The starting design was a 68-residue helical minibinder directed against a CENP-V/GFA domain-containing protein from Sistotremastrum. All structures and binding effects described here were predicted by computation, and none was measured in a laboratory.

Target sequence: MPITGTCLCEQIRLTVDLDQLPETSACFCSNCKKAGSTPMSVVMRTPREKVTIDGKPNVYPDITTTSGVIMDRLFCGNCGSPVLSRTPLDPNHYYLKAAFFDHPIPQPTKIDFEHRKEPWVHYDIGTSASVAHL

Starting binder sequence: NPDEKAALELLSGFIQIYQKALKKHGGDEKAAKKEAKEKILEYTAPFVDSYSDKQKEVMKRFLEFLDQ

Modelled complex:
């Protein structure tokens, strides 16, 4: 069954043509925090061919990335809901905001920029794999 | 053509890396090409396994340009 989510005003809909949601990643980088107004961004790296976008998200071409390569950040221009990110260096995938979907968020299996995690944020993810792994 | 669009998107990313290096080095192409090659290899490493044959060819050709 396809998995769907909408922005707050329901003008933007994502449909993922997969049997289950992809594994998620948690990211604590400053750009992810700002883009989502959140202490931690949870995303699903998903093949673009499996994703249908209904509606017309606004696009912010973020040039402040470490590489200097544009990261497009898509959001609803009406309600402000973050939708997904994309980069030319990973052109076959979208990074979907996991909270966009009406589905329980899978436990993250990967953590990025953990050293930027707020000290009051505690998480229970892949305790043996993620925490023990460098 | 979606395949061609995706390959052109990748090329755009490589050009952005090179242009940033060129600006950093004041237009010194030799220094910029060396830095851009190092950065491209570093920043694409997590994703290269998902590249199509067309995208890998774009990367190969761009790296050859940087070696000139």
């Amino acid at each position: 069954m396809p998995i769907t989510g909408t922005c707050l005003c329901e003008q933007i809909r994502l449909t993922v043509d997969l049997d289950q949601l992809p594994e998620t990643s948690a990211c604590f980088c400053s750009n992810c925090k700002k883009a989502g107004s959140t202490p931690m961004s949870v995303v699903m790296r998903t093949p673009r061919e499996k994703v249908t976008i209904d509606g017309k998200p606004n696009v912010y071409p973020d040039i402040t990335t470490t590489s200097g390569v544009i990261m497009d950040r898509l959001f609803c221009g009406n309600c402000g809901s973050p939708v997904l990110s994309r980069t030319p260096l990973d052109p076959n995938h979208y990074y979907l905001k996991a909270a966009f979907f009406d589905h329980p968020i899978p436990q993250p299996t990967k953590i990025d920029f953990e050293h930027r995690k707020e000290p009051w944020v505690h998480y229970d993810i892949g305790t043996s794999a993620s925490v023990a792994h460098l | 053509n979606p395949d061609e669009k995706a390959a052109l998107e990748l090329l755009s990313g490589f050009i952005q890396i090179y242009q940033k290096a060129l600006k950093k080095h004041g237009g010194d192409e030799k220094a910029a090409k060396k830095e851009a090659k190092e950065k491209i290899l570093e920043y694409t490493a997590p994703f290269v396994d998902s590249y199509s044959d067309k995208q890998k060819e774009v990367m190969k050709r761009f790296l050859e340009f940087l070696d000139q």

The binder rested mainly on two target loops, S67–I70 and T87–N92. From binder helix 1, L10, F14 and I17 gathered around target L89, Q16 and K20 lay along the other loop, and E9 formed a salt bridge with target R48. Helix 2 set Y43 against target S67 and F47 against L89 and D90. Binder Q16, S50, Y51 and Q55 supplied hydrogen bonds. Each round altered the best design so far, termed the template, and was compared with it. All changes were to binder residues.

## Round 1: A6R, S50Y

Together, A6R and S50Y were predicted to weaken binding sharply. A6 had only grazed target P91 and N92, while S50 had hydrogen-bonded to R45 and, through its backbone, to N92. Both replacements were much larger and may have crowded these sites, but the variant had no reliable placement from which to judge. The starting design remained the template.

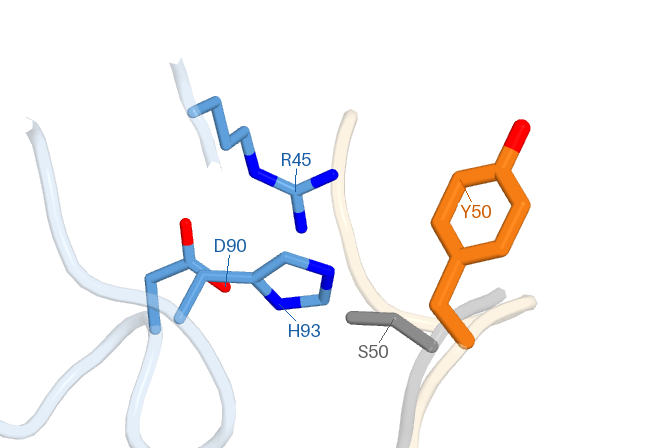
S50Y near target R45, D90 and H93, overlaid on the template's pose, with the old side chain gray, the new one orange and target residues blue. Only one of the repeated predictions is pictured each time, with dashes for its possible hydrogen bonds; some don't hold up in repeat predictions, and the text doesn't count them.

## Round 2: G13R, Y43F, F47L

The combination of G13R, Y43F and F47L greatly weakened predicted binding and was discarded. G13 had sat just within reach of target V69, P88 and L89, a nonpolar patch that might accommodate arginine poorly. Y43F removed a hydroxyl from the residue touching target S67, and F47L removed the ring lying against L89 and D90. No dependable complex emerged, and the effects could not be separated.

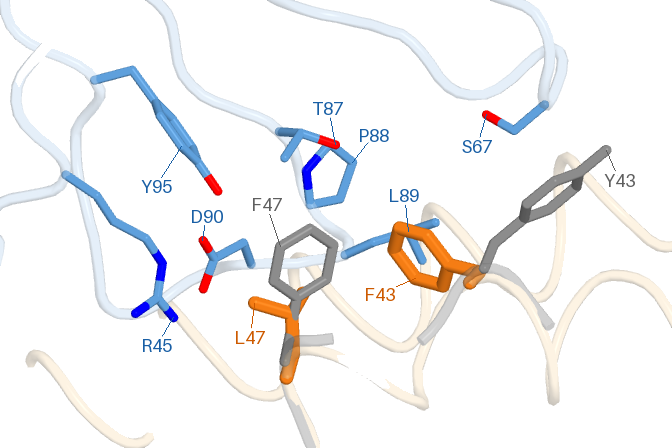
Y43F and F47L, overlaid on the template's pose, near target residues including S67, L89 and D90.

## Round 3: F14V

F14V alone was predicted to weaken binding severely, leaving the binder's position uncertain. The F14 ring had reached from helix 1 to target L89. Valine is also hydrophobic, but it is shorter and less favorable in a helix, so the loss probably reflected poorer coverage of L89 or a less stable binder. F14 was retained.

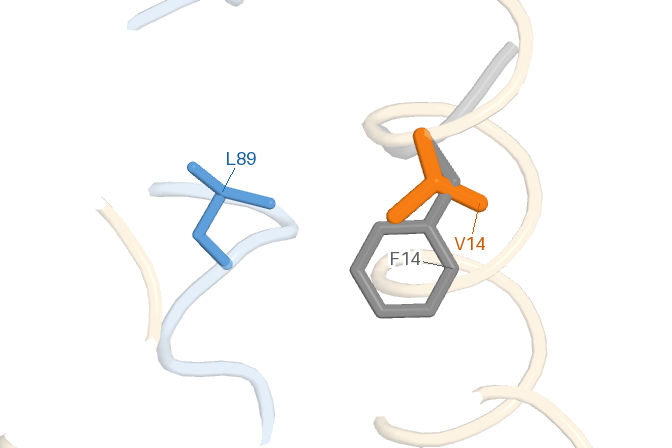
F14V beside target L89, overlaid on the template's pose.

## Round 4: L10V, G13I

With L10V and G13I, predicted binding weakened, and the binder adopted a different pose. L10 had touched both target L89 and P91, whereas V10 touched only L89. I13 pressed against target I70, P88 and L89, where glycine had made little contact. The added bulk may have displaced helix 1, although the shorter residue at position 10 could also have been responsible. Neither change was kept.

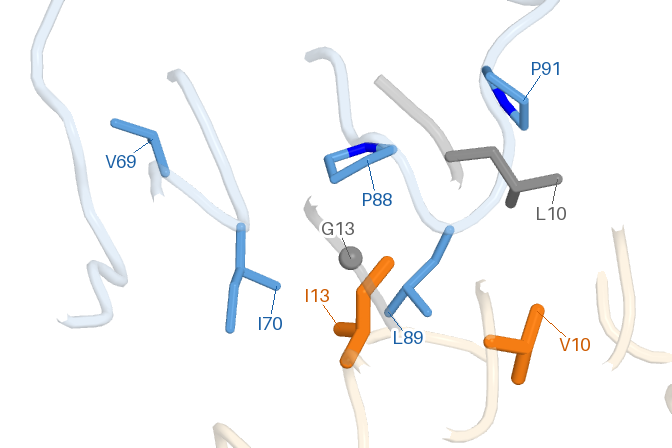
G13I and L10V with target V69, I70, P88, L89 and P91.

## Round 5: E9V, K20I, Y43R

A variant carrying E9V, K20I and Y43R was predicted to bind far more weakly and was set aside. Valine at position 9 could not form the salt bridge to target R48. The long K20 side chain, which had rested on target G68, became shorter and branched, and the aromatic ring beside S67 gave way to a flexible cation. Without a trustworthy modelled complex, the cause remained unresolved.

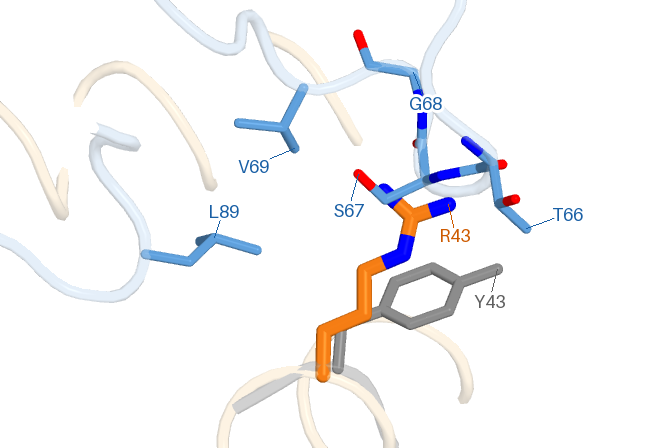
Y43R, overlaid on the template's pose, near target T66–V69 and L89.

## Round 6: I17H, F47S, S50A

Introducing I17H, F47S and S50A caused a large drop in predicted binding, with no well-defined placement. I17 had lain against target V69 and L89, and F47 against L89 and D90, so making both polar plausibly eroded the hydrophobic cover around L89. Alanine also lacked the hydroxyl with which S50 could bond to target R45. The template was unchanged.

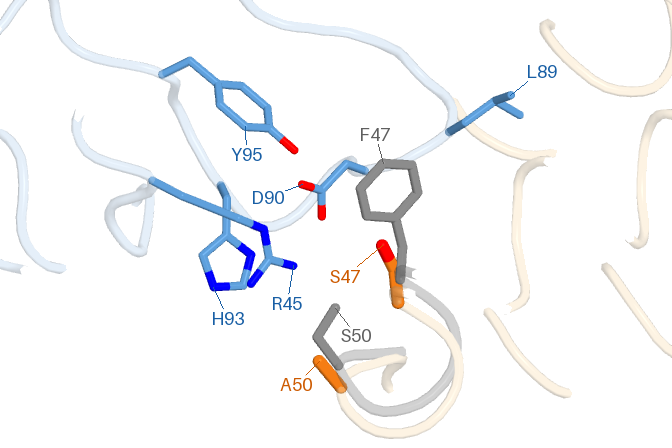
F47S and S50A, overlaid on the template's pose, near target R45, L89, D90, H93 and Y95.

## Round 7: G13L, F14Y

G13L paired with F14Y was predicted to weaken binding markedly and was not carried forward. Leucine added bulk where glycine had skirted target V69, P88 and L89, and tyrosine added a polar group to the ring touching L89. Crowding or a poorly satisfied hydroxyl could have contributed, but the complex was too uncertain to show either.

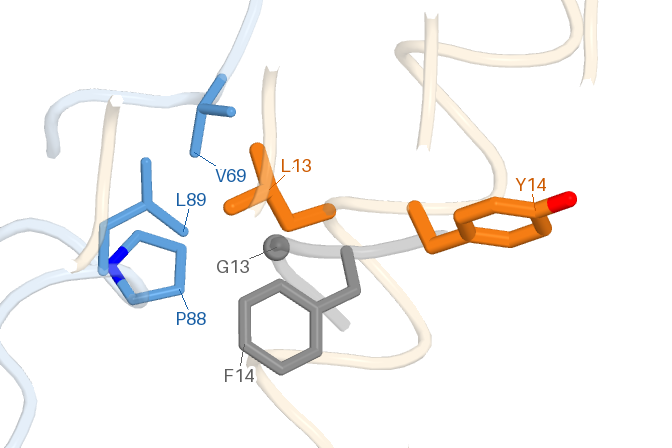
G13L and F14Y, overlaid on the template's pose, near target V69, P88 and L89.

## Round 8: E9T, I17V, F47L

Predicted binding weakened greatly with E9T, I17V and F47L, and the binder could not be placed reliably. E9T removed the charge that had paired with target R48. The other changes shrank residues that had both touched target L89, suggesting that hydrophobicity without sufficient size might not serve there. All three were dropped.

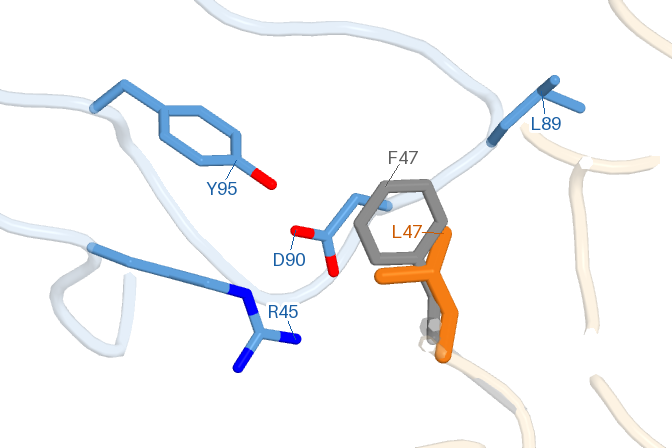
F47L, overlaid on the template's pose, near target R45, L89, D90 and Y95.

## Round 9: K5E, E9I

K5E and E9I were jointly predicted to strengthen binding, and this variant became the template. I9 gave up the salt bridge to target R48 but stayed against P88 and P91, whose rings suit a nonpolar neighbor. Position 5 made no persistent target contact before or after, although reversing its charge might have favored the approach to target arginines. The contacts did not establish which change helped, but the bridge from position 9 was evidently dispensable in this setting.

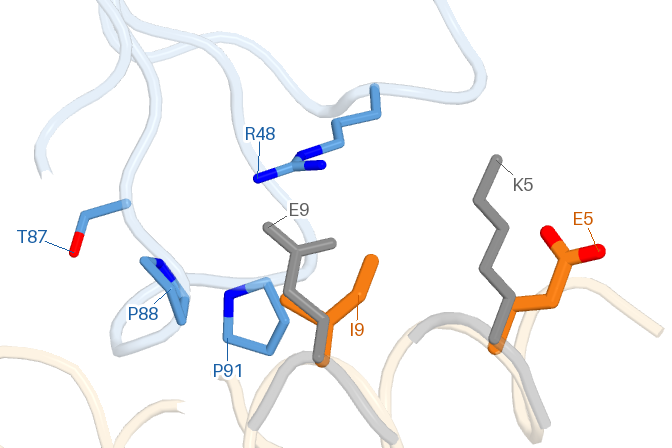
E9I and K5E with target R48, T87, P88 and P91.

## Round 10: F14Y

On its own, F14Y was predicted to weaken binding. Tyrosine still touched target L89, so no lost contact explained the result. Its hydroxyl may have been costly to bury in nonpolar surroundings. Together with round 3, this suggested a preference for a large, wholly hydrophobic side chain, and F14 stayed.

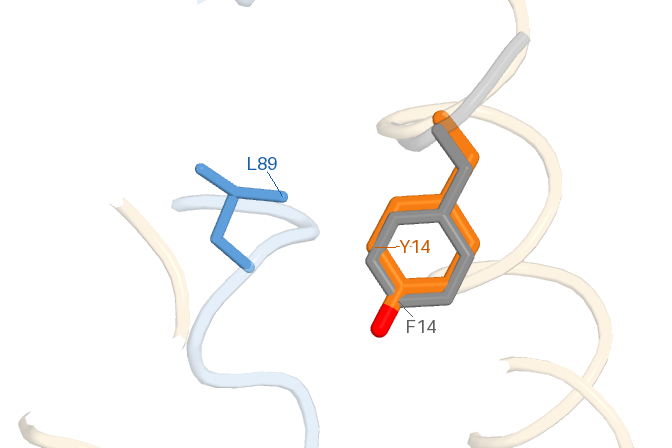
F14Y beside target L89.

## Round 11: Q16M

Q16M left predicted binding essentially unchanged. In the template, Q16 touched target V69 and hydrogen-bonded to the backbone of I70. Methionine lost that bond but lay against both V69 and I70, so nonpolar contact may have offset the loss. The template kept its glutamine.

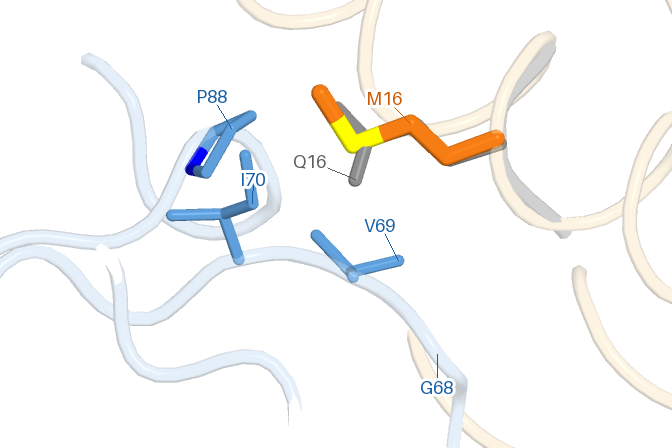
Q16M with target G68, V69, I70 and P88.

## Round 12: Q55W

The single change Q55W was predicted to weaken binding drastically and was rejected. Q55, in helix 3, had hydrogen-bonded to target N92, a natural pairing between polar residues. The bulky, rigid indole probably could not reproduce that bond or fit the same space, although no credible complex was available to confirm this.

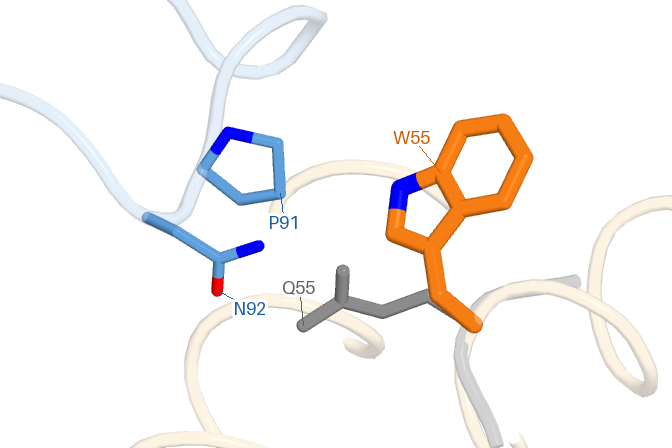
Q55W, overlaid on the template's pose, near target P91 and N92.

## Round 13: L10M, S50L

Combining L10M with S50L weakened predicted binding heavily, and the pose became unreliable. Methionine replaced the branched leucine spanning target L89 and P91 with a more flexible chain. Leucine at position 50 put hydrophobic bulk where serine had bonded to target R45. As in round 1, enlarging S50 was a possible but unisolated cause. The template stood.

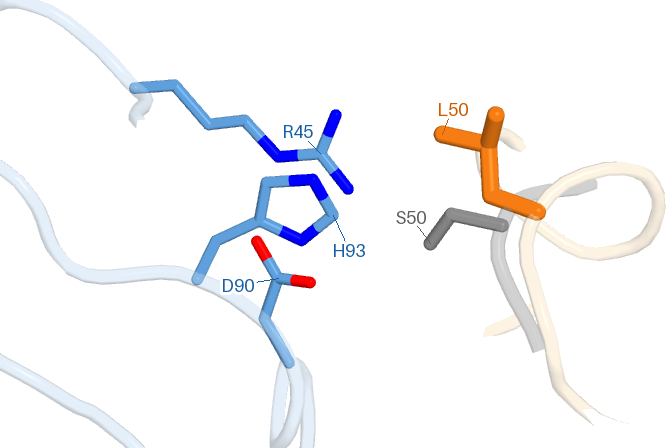
S50L, overlaid on the template's pose, near target R45, D90 and H93.

## Round 14: I9E, Y43H, D49P

I9E, Y43H and D49P together were predicted to strengthen binding, and all entered the template. E9 restored the salt bridge to target R48 while remaining against P88 and P91. H43 touched target T66 as well as S67, hydroxyl-bearing residues that may suit a smaller polar ring. Position 49 had no lasting target contact either way, so any effect of proline was probably indirect, perhaps through the shape of the end of helix 2. No single change could be credited.

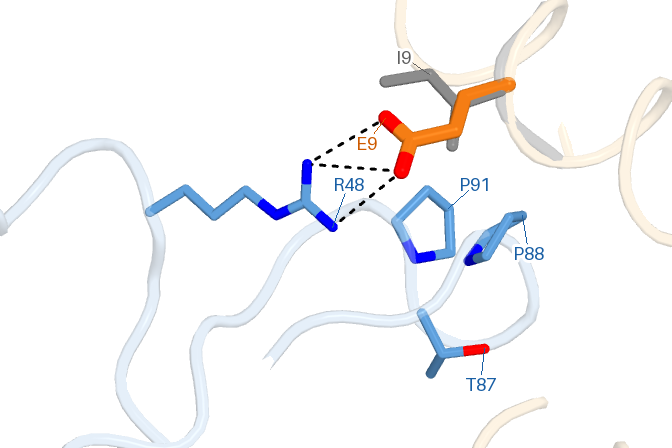
I9E with target R48, T87, P88 and P91.

## Round 15: E9Y

E9Y by itself was predicted to strengthen binding, giving a new template. Tyrosine preserved the contacts with target P88 and P91, extended to D72, R86 and T87, and hydrogen-bonded to D72 and the backbone of R86. The bridge from position 9 to target R48 disappeared, but binder E5 now formed salt bridges with both R48 and R86. Binder Y51 also gained contact with P91, while H43 lost T66 and S50 lost its bond to R45. The gain probably came from a ring and hydroxyl suited to this mixed polar and nonpolar site, with E5 taking over the charge pairing.

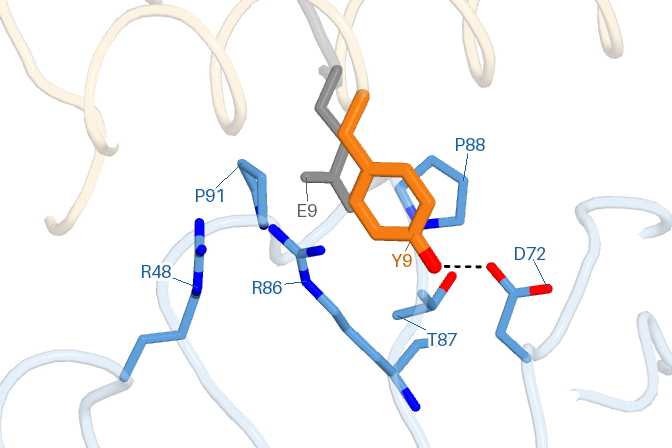
E9Y with target R48, D72, R86, T87, P88 and P91.

## Round 16: L10I

Binding was predicted to weaken with L10I, which was not kept. Leucine had spanned target L89 and P91, but isoleucine touched only P91, and binder A6 lost its own contact with P91. Because the two side chains are isomers, shape was the likely cause. Valine in round 4, also branched close to the backbone, had likewise failed to span both residues.

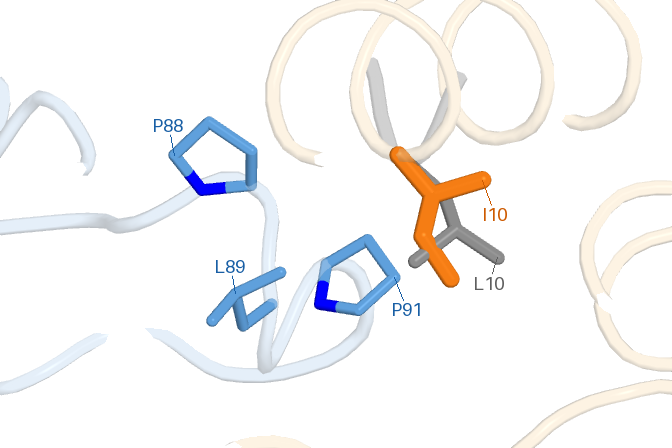
L10I with target P88, L89 and P91.

## The resulting design

The best design was that of round 15, which differed from the start by K5E, E9Y, Y43H and D49P. Its interface was modelled with confidence, and its predicted binding was far stronger than that of the starting design.

Final binder sequence: NPDEEAALYLLSGFIQIYQKALKKHGGDEKAAKKEAKEKILEHTAPFVPSYSDKQKEVMKRFLEFLDQ

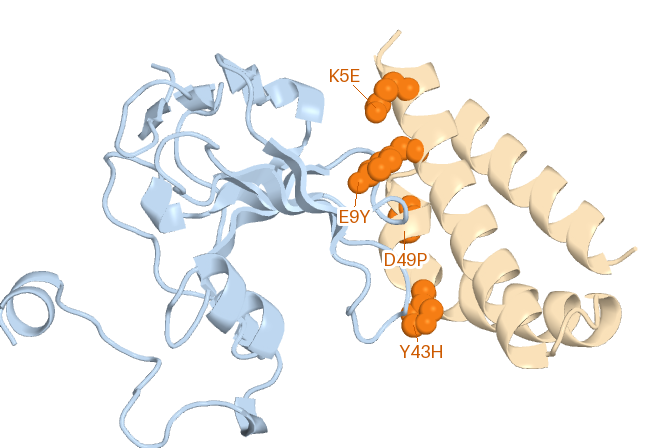
The whole final complex, with the target pale blue, the binder pale orange and side chains that differ from the start shown as orange spheres.

## What the predictions favored

The predictions favored close hydrophobic cover of target L89 by binder L10, F14, I17 and F47. Single changes supported leucine over isoleucine at position 10 and phenylalanine over valine or tyrosine at 14, whereas the evidence for I17 and F47 came from combined changes. At position 9 they favored tyrosine, reaching target D72 and R86 across the P88 and P91 surface, with an acidic residue at 5 to meet R48 and R86.

Around the edges, the preferred design held Q55 and the S50 backbone in hydrogen bonds to target N92, and Y51 bonded to the L89 backbone. Position 16 accepted glutamine or methionine. H43, beside target S67, and P49 were compatible with stronger predicted binding but were never tested alone. The predictions argued against tryptophan at 55 and, less conclusively, against enlarging G13 or S50 and against making I17 or F47 smaller or polar.